# Side-chain replacements in a nanobody designed against acyl carrier protein

The target was acyl carrier protein.

Target sequence: MNQEIFEKVKKIVVEQLEVDPDKVTPDATFAEDLGADSLDTVELVMALEEEFDIEIPDEVAETIDTVGKAVEHIESK

Starting nanobody sequence: QVQLVESGGGLVQAGGSLRLSCAASGFTVINYIMRWYRQAPGKEREWVAAISRISGTAYYADSVKGRFTISRDNAKNTVYLQMNSLKPEDTAVYYCNVRLRDEYGELQHYWGQGTQVTVSA

Modelled complex:
């Protein structure tokens, strides 16, 4: 896993969800472990698209349920 | 120079409608995610709606779904927020927003001055 990408994703997650940085691990789920609701998820995906200058189609965004999966998707671009 | 200018706010009775406009200059709106936020007295600023840069897909906060519509007119470089079935809790200053990279490459929020929407019971 690309550590530079992970650290950028972690920063965004901490800022958007207002969670303890120590809780943001590759296996952490946005909904259950980090407490994201559907509104948080929309904002988070848009923030990632802006940070990494990519587009995340809605059908792909639905499969990204953990921090690590977000990093994997960004790495594939 | 990046500039966002909101207009179209005003006083309206509950159940009424308003259309907000955000005229943009210094960048081309179709290339960026454009957002509307609002800030009610004593509350933090919250996002209300967004329109994606490529497909033009619209997203909404749960509190406004079915009542508000975000759109854009690329020829006028303008983003709109059509607000229907307005409620007193929609009373706020509404802001248009874009995130652009500054001279250091860091994403920054750019805001307009805001436009006041007041919904009377």
């Amino acid at each position: 896993m690309n550590q530079e990408i992970f650290e950028k994703v972690k920063k965004i997650v901490v800022e958007q969800l207002e969670v303890d940085p120590d809780k943001v691990t590759p296996d952490a789920t946005f909904a259950e472990d980090l407490g994201a609701d559907s509104l948080d998820t929309v904002e988070l995906v848009m923030a990632l698209e802006e940070e990494f200058d990519i587009e995340i189609p809605d059908e792909v965004a639905e499969t990204i349920d953990t921090v690590g999966k977000a990093v994997e998707h960004i790495e594939s671009k | 120079q990046v500039q966002l200018v909101e207009s179209g706010g005003g006083l309206v009775q509950a159940g009424g409608s308003l259309r907000l406009s955000c005229a943009a200059s210094g960048f081309t709106v179709i290339n960026y995610i454009m957002r509307w936020y609002r800030q009610a007295p004593g509350k933090e600023r919250e996002w209300v709606a967004a329109i994606s840069r490529i497909s033009g897909t619209a997203y909404y906060a749960d509190s406004v779904k079915g009542r508000f519509t975000i759109s854009r007119d690329n020829a006028k470089n303008t983003v709109y927020l059509q607000m229907n079935s307005l409620k007193p809790e929609d009373t706020a200053v509404y802001y248009c927003n874009v995130r652009l990279r500054d001279e250091y490459g860091e994403l920054q929020h750019y805001w307009g001055q805001g436009t006041q929407v007041t919904v009377s019971a």

All structures and binding changes described here were predicted by computation, not observed experimentally.

## CDR2 and CDR3 around the target's E49 and E50

Trial 1 introduced Y59R in the binder's CDR2 (numbering is sequential along each chain), and the modeled complex suggested tighter binding than with the starting design. Y59 had rested against target V42 and hydrogen-bonded to D58. The arginine formed salt bridges with target E49 and D58 and a hydrogen bond to the backbone of I56, so a positive charge probably suited this acidic patch better than an aromatic ring. Elsewhere, binder R35 and R53 settled against target M46 and D53, respectively, while binder W47 lost contact with target E43. Y59R was carried forward.

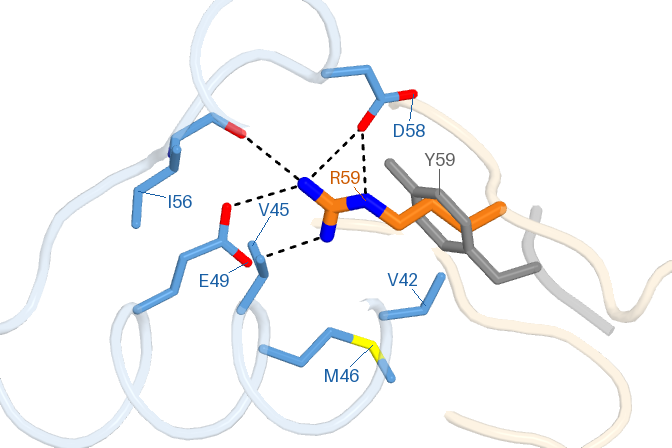
Y59R near target V42, M46, E49, I56 and D58, with the old side chain in gray, the new one in orange and target residues in blue. Throughout, dashed lines are the polar contacts of just the one model drawn; the text goes by what most predictions agree on, which may be fewer bonds.

In trial 2, the CDR3 variant R99W was predicted to be a far weaker binder than the best design so far. R99 had lain against the target's helical residue E50 and formed a salt bridge with it. The variant could not be placed reliably on the target, leaving its contacts unknown. Loss of the charge pair was a plausible cause, and the replacement was dropped.

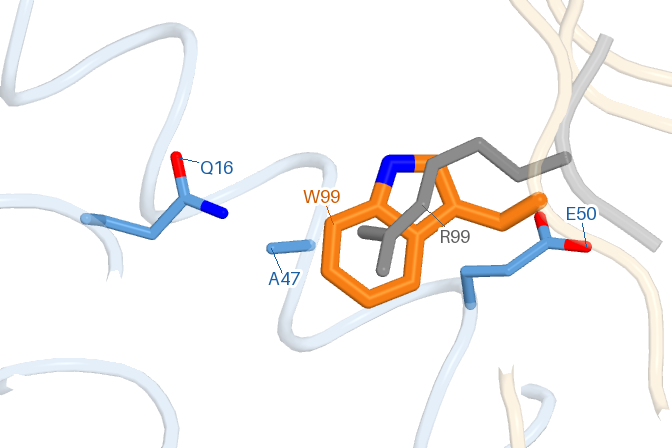
R99W beside target Q16, A47 and E50.

With A50T and R53K both included in CDR2 in trial 3, the binder was expected to fall far short of the best design so far. Binder A50 had touched target M46, while binder R53 had formed a salt bridge with target D53 and hydrogen bonds to the backbone of E49 and I54. No dependable binding geometry emerged, and this trial alone could not divide the effect between the replacements. Neither was kept.

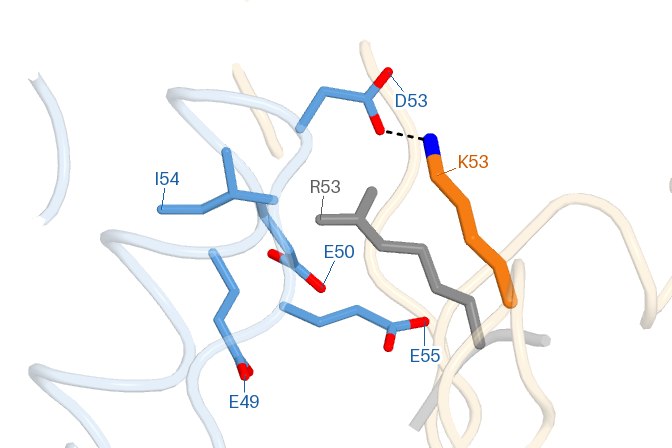
R53K with target E49, E50, D53, I54 and E55.

In trial 4, R99K was expected to weaken the complex greatly relative to the best design so far. Lysine preserved the charge that had paired with target E50, yet the variant had no trustworthy placement. Charge alone therefore seemed insufficient, perhaps because arginine reaches farther and its flat guanidinium group can engage both oxygens of a carboxylate. R99 was retained.

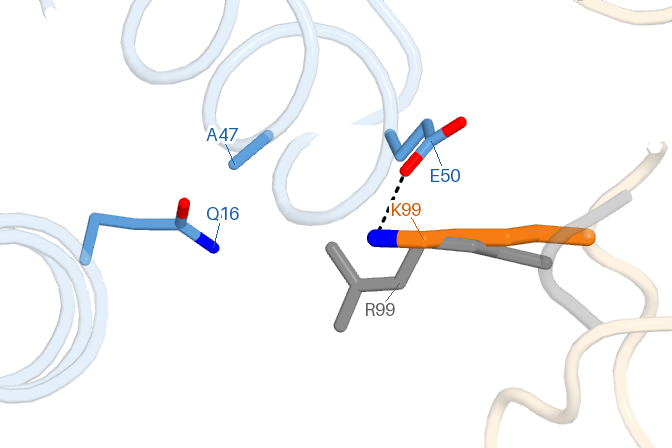
R99K beside target Q16, A47 and E50.

Trial 5 combined T57R in CDR2 with L107F in CDR3, and modeling suggested that the pair tightened binding over the best design so far. Binder T57 had made no consistent contact, whereas R57 formed salt bridges with target E49 and D58 and a hydrogen bond to the backbone of I56. Binder F107 lay against target E50, as the leucine had. Binder E106 also came close to target E15, a potentially repulsive pairing. The new salt bridges offered a likely explanation for the gain, but the trial isolated neither replacement. Both were carried forward with Y59R.

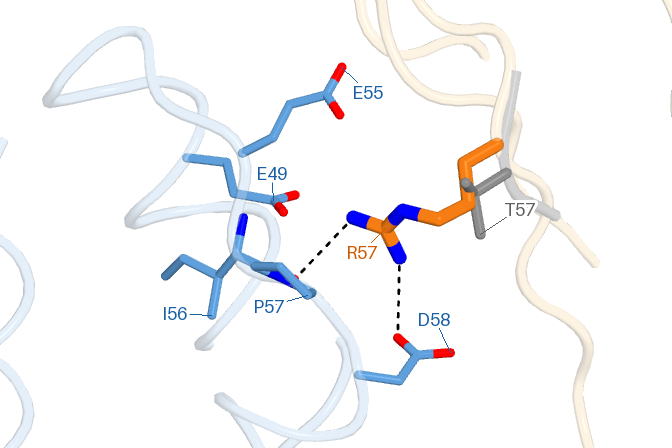
T57R with target E49, E55, I56, P57 and D58.

The trial 6 variant, with S52Y in CDR2 and R99K in CDR3, was computed to be a much weaker binder than the best design so far. Binder S52 had only grazed target E55, while R99 had paired with target E50. The new complex was too uncertain to interpret. Because R99K had been damaging alone, it could have accounted for the result, and little was learned about S52Y. Both were discarded.

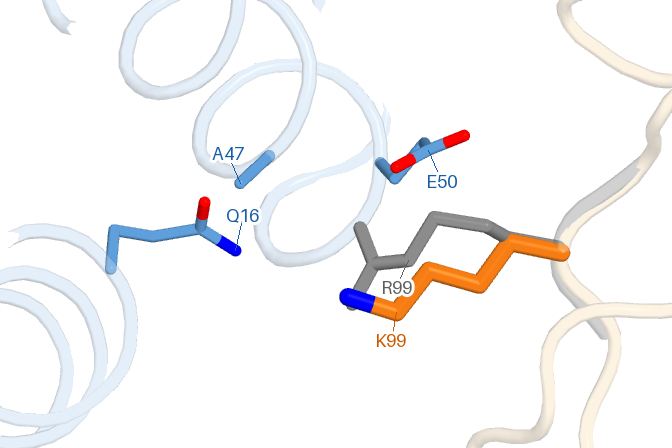
R99K near target Q16, A47 and E50, with the variant superimposed on the earlier design's pose.

With R99G included in trial 7, the binder was predicted to underperform the best design so far by a wide margin. Glycine, lacking a side chain, lost the salt bridge to target E50 and kept only a marginal contact with it. Binder E106 also lost its salt bridge with target K11 and its proximity to E15, hinting that the effect spread along CDR3. The replacement was not adopted.

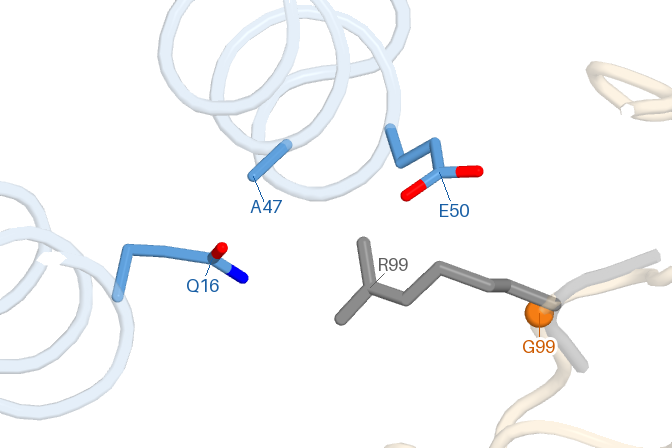
R99G beside target Q16, A47 and E50.

## The target's D53–P57 loop and its flanking helices

In trial 8, S55N in CDR2 was expected to strengthen the complex relative to the best design so far. Serine and asparagine both hydrogen-bonded to E55 in the target's loop, so the local contacts did not explain the gain. Elsewhere, the binder's framework residue Y37 came to rest against target E43. Binder R59 gained contact with target M46 while giving up its bonds to D58 and the backbone of I56. S55N joined the retained replacements.

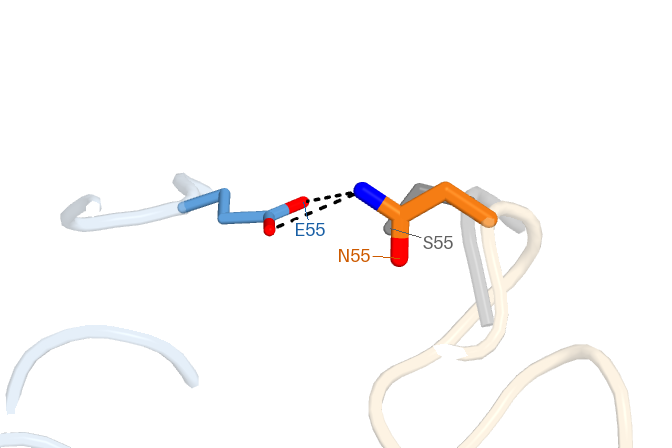
S55N next to target E55.

Trial 9 paired I33K in CDR1 with R57K in CDR2, and the prediction was for much looser binding than with the best design so far. Binder I33 had sat against target M46 and E50. Binder R57 had by then been forming salt bridges with target E49, E55 and D58, along with its hydrogen bond to the I56 backbone. The variant's position on the target was unresolved. A charge beside the nonpolar methionine or the loss of the guanidinium group could each have been costly, but their effects were not separable. Neither replacement was kept.

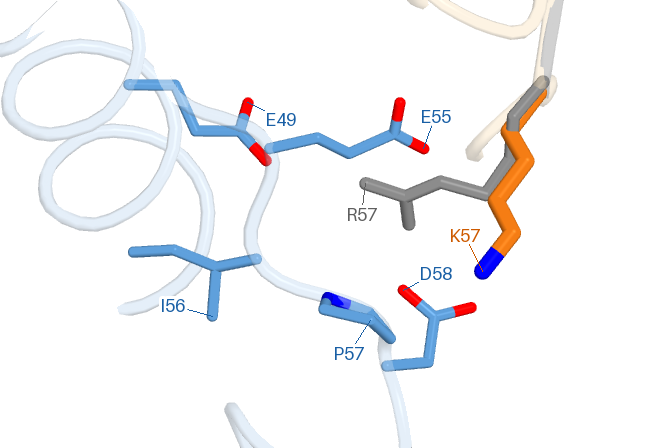
R57K near target E49, E55, I56, P57 and D58, with the variant overlaid on the earlier design's pose.

In trial 10, the R57Y variant was predicted to be a weaker binder than the best design so far. The tyrosine lay against target P57 and D58 and hydrogen-bonded to both the side chain and backbone of D58, but the arginine's salt bridges were gone. Binder R59 turned from target M46 back to I56 and D58, and binder Y37 lost its close fit with target E43. Neutral contacts apparently did not make up for a positive charge amid these carboxylates, and R57 stayed.

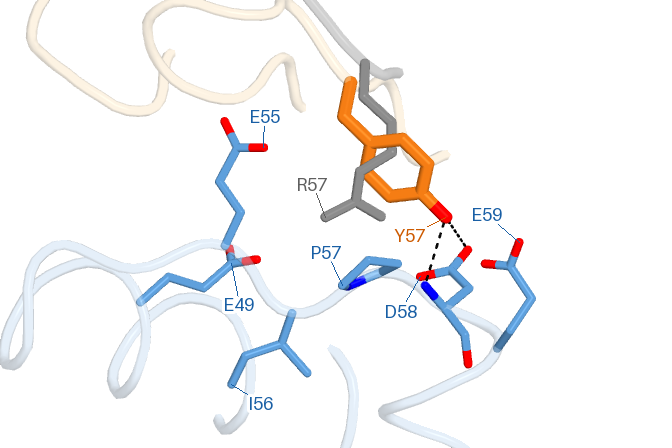
R57Y with target E49, E55, I56, P57, D58 and E59.

Carrying R99N in trial 11, the binder was expected to trail far behind the best design so far. The asparagine still lay against target E50 and hydrogen-bonded to it, but could not form the salt bridge. No contacts changed elsewhere. Together with the lysine result, this suggested that the position needed both the charge and the shape of arginine. R99N was set aside.

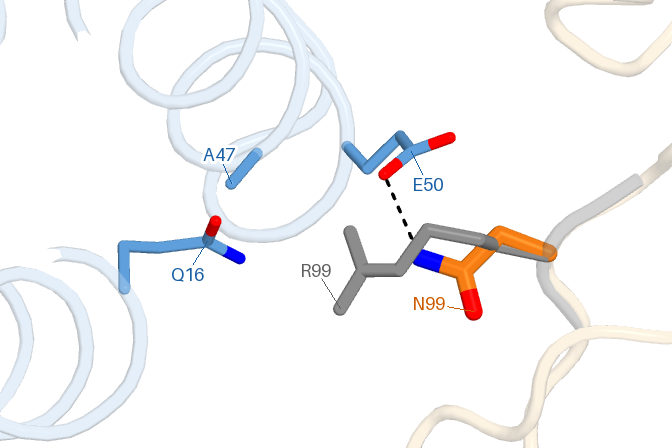
R99N beside target Q16, A47 and E50.

In trial 12, R57L was expected to weaken the complex compared with the best design so far. Leucine made no lasting contact where arginine had engaged target E49, E55, I56 and D58. Binder R59 again left target M46 for I56 and D58, evidently without full compensation. As with tyrosine, an uncharged side chain seemed a poorer match for this acidic surface, and the replacement was dropped.

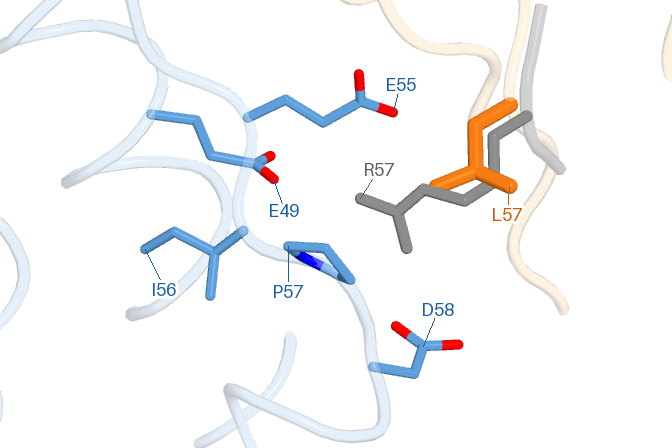
R57L with target E49, E55, I56, P57 and D58.

## The surface around target M46 and its acidic border

Trial 13 introduced I33P and R35D in CDR1, and the modeled complex suggested about the same binding as the best design so far. The binder, however, sat differently on the target. Binder I33 had contacted target M46 and E50, and binder R35 had touched M46 and formed a salt bridge with E50. In the new arrangement, binder P33 met target G35, and binder D35 formed a salt bridge with target K23. The similar outcome thus concerned another binding mode and did not show that the original interface tolerated these replacements. They were not carried forward.

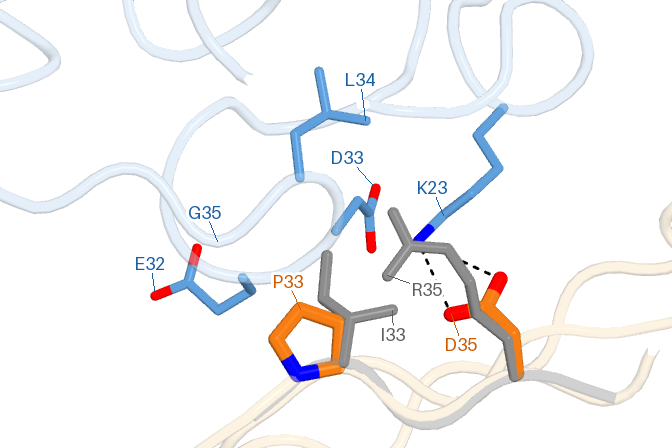
I33P and R35D near target K23, E32, D33, L34 and G35, with the previous binder superimposed on the new pose.

In trial 14, the CDR2 variant R53K was predicted to be roughly equivalent to the best design so far. Lysine kept the salt bridge with target D53 but lost the hydrogen bonds to the backbone of target E49 and I54. Binder R101 also lost its hydrogen bond to the backbone of target E51. The charge pair therefore seemed to matter more than these backbone bonds. The result also pointed to A50T as the likelier cause of the loss in trial 3, although the surrounding design had since changed. R53 was retained.

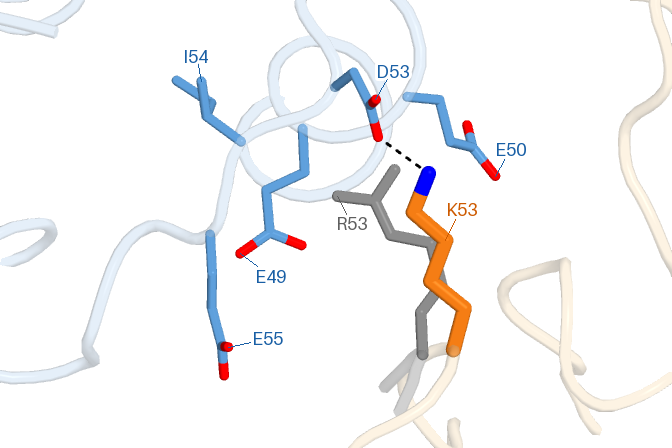
R53K among target E49, E50, D53, I54 and E55.

With A50G included in CDR2 in trial 15, the binder was computed to perform far below the best design so far. The alanine had only brushed target M46, and glycine made no regular contact. Binder R59 moved from target M46 to I56 and D58, while binder W47 gained contact with target E43. These modest changes did not account for the size of the loss. Alanine may have filled a small space or steadied the backbone in a way that glycine could not. A50 stayed.

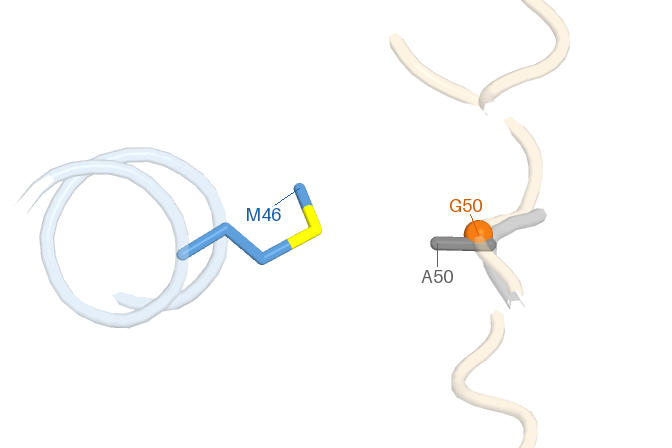
A50G next to target M46.

In trial 16, S52G in CDR2 and R99Y in CDR3 were together expected to leave the complex much weaker than that of the best design so far. Binder S52 had made a glancing contact with target E55, and R99 had held its salt bridge with target E50. No credible arrangement was obtained for the variant. The result agreed with every other loss of R99, although a contribution from S52G could not be excluded. Both were discarded.

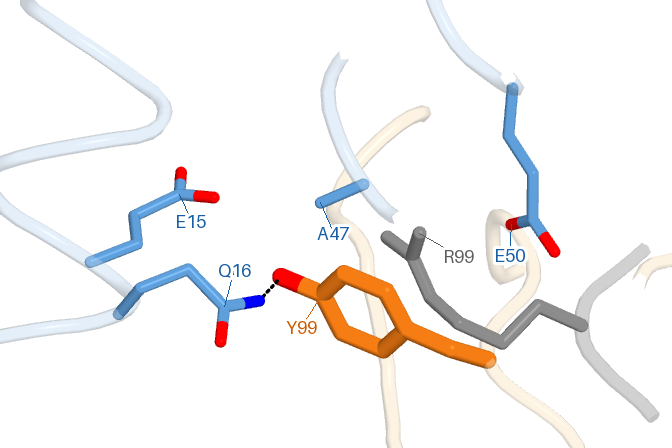
R99Y beside target E15, Q16, A47 and E50.

For N55Y in CDR2, the modeled complex in trial 17 suggested looser binding than with the best design so far. The asparagine's hydrogen bond to target E55 gave way to a faint contact from the tyrosine. Binder R59 exchanged target M46 for I56 and D58, and binder R101 lost its bond to the backbone of target E51. Since serine and asparagine had both bonded to target E55, tyrosine was probably too long to position its hydroxyl usefully. N55 was kept.

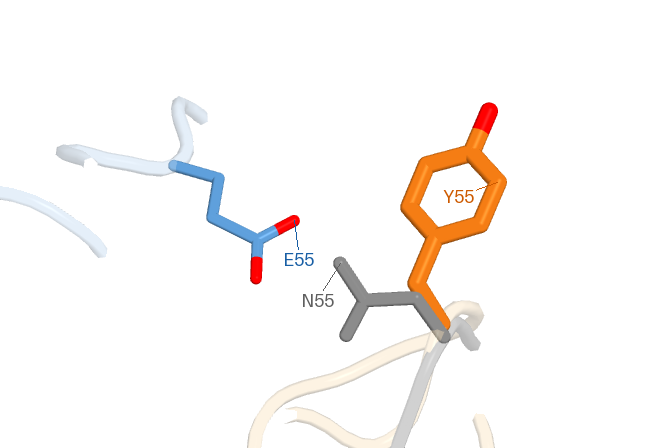
N55Y next to target E55.

The trial 18 variant, with S52R and R57T in CDR2, was predicted to be a far weaker binder than the best design so far. Binder T57 had no persistent contact. Binder R52, replacing a serine that had scarcely reached target E55, took over the salt bridges with target E49 and D58 and the hydrogen bond to the I56 backbone, but not the salt bridge with E55. Binder R59 and R101 changed contacts as in trial 17. With so many interactions recovered, the contacts explained the large loss poorly, and neither replacement could be singled out. Neither was adopted.

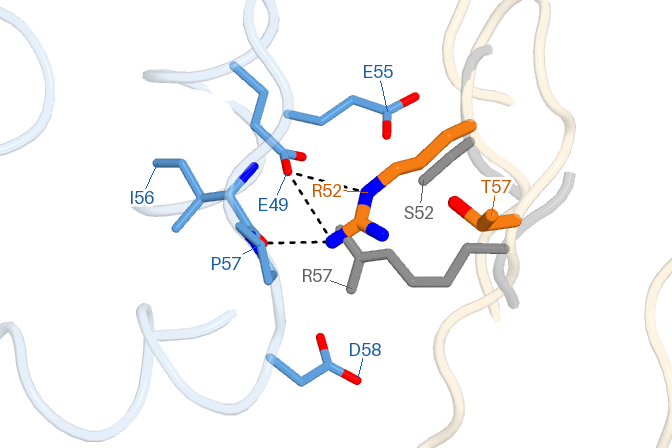
S52R and R57T with target E49, E55, I56, P57 and D58.

## The interface as a whole

The best design overall came from trial 8 and carried S55N, T57R, Y59R and L107F. It was predicted to bind far better than the starting nanobody, with moderate confidence in the modeled interface.

Final sequence: QVQLVESGGGLVQAGGSLRLSCAASGFTVINYIMRWYRQAPGKEREWVAAISRINGRARYADSVKGRFTISRDNAKNTVYLQMNSLKPEDTAVYYCNVRLRDEYGEFQHYWGQGTQVTVSA

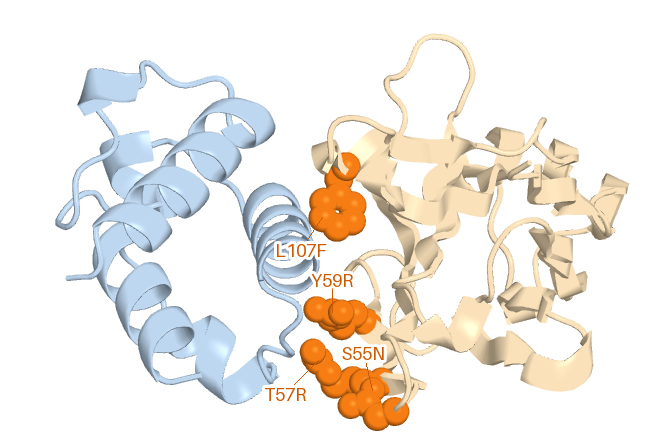
The whole final complex, with the target in pale blue, the binder in pale orange and the side chains that differ from the start as orange spheres.

The predictions favored a binder that met this acidic target with well-placed positive charges. The clearest preference was for arginine at binder position 99, against target E50, where even lysine was a poor substitute. Arginine also outperformed tyrosine and leucine at binder position 57, facing target E49, E55 and D58, and tyrosine at position 59, beside target M46 and E49. Binder position 53 accepted either arginine or lysine opposite target D53. Position 55 favored a compact hydrogen-bonding partner for target E55, with asparagine the best of those tried.

Beside these charges, the favored design covered the target's nonpolar L39, V42 and M46 with binder W47, placed I33 against the same methionine, and kept alanine at binder position 50. Binder R35 and F107 met target E50, binder Y37 met target E43, and binder R101 and E106 formed salt bridges with target E51 and K11, respectively. Of these residues, only A50 was tested individually.

The predictions argued against replacing binder R99, removing the charge at position 57, or placing tyrosine at position 55 or glycine at position 50. Paired replacements gave less direct grounds for avoiding threonine at position 50, lysines at positions 33 and 57 together, and moving the arginine from position 57 to position 52.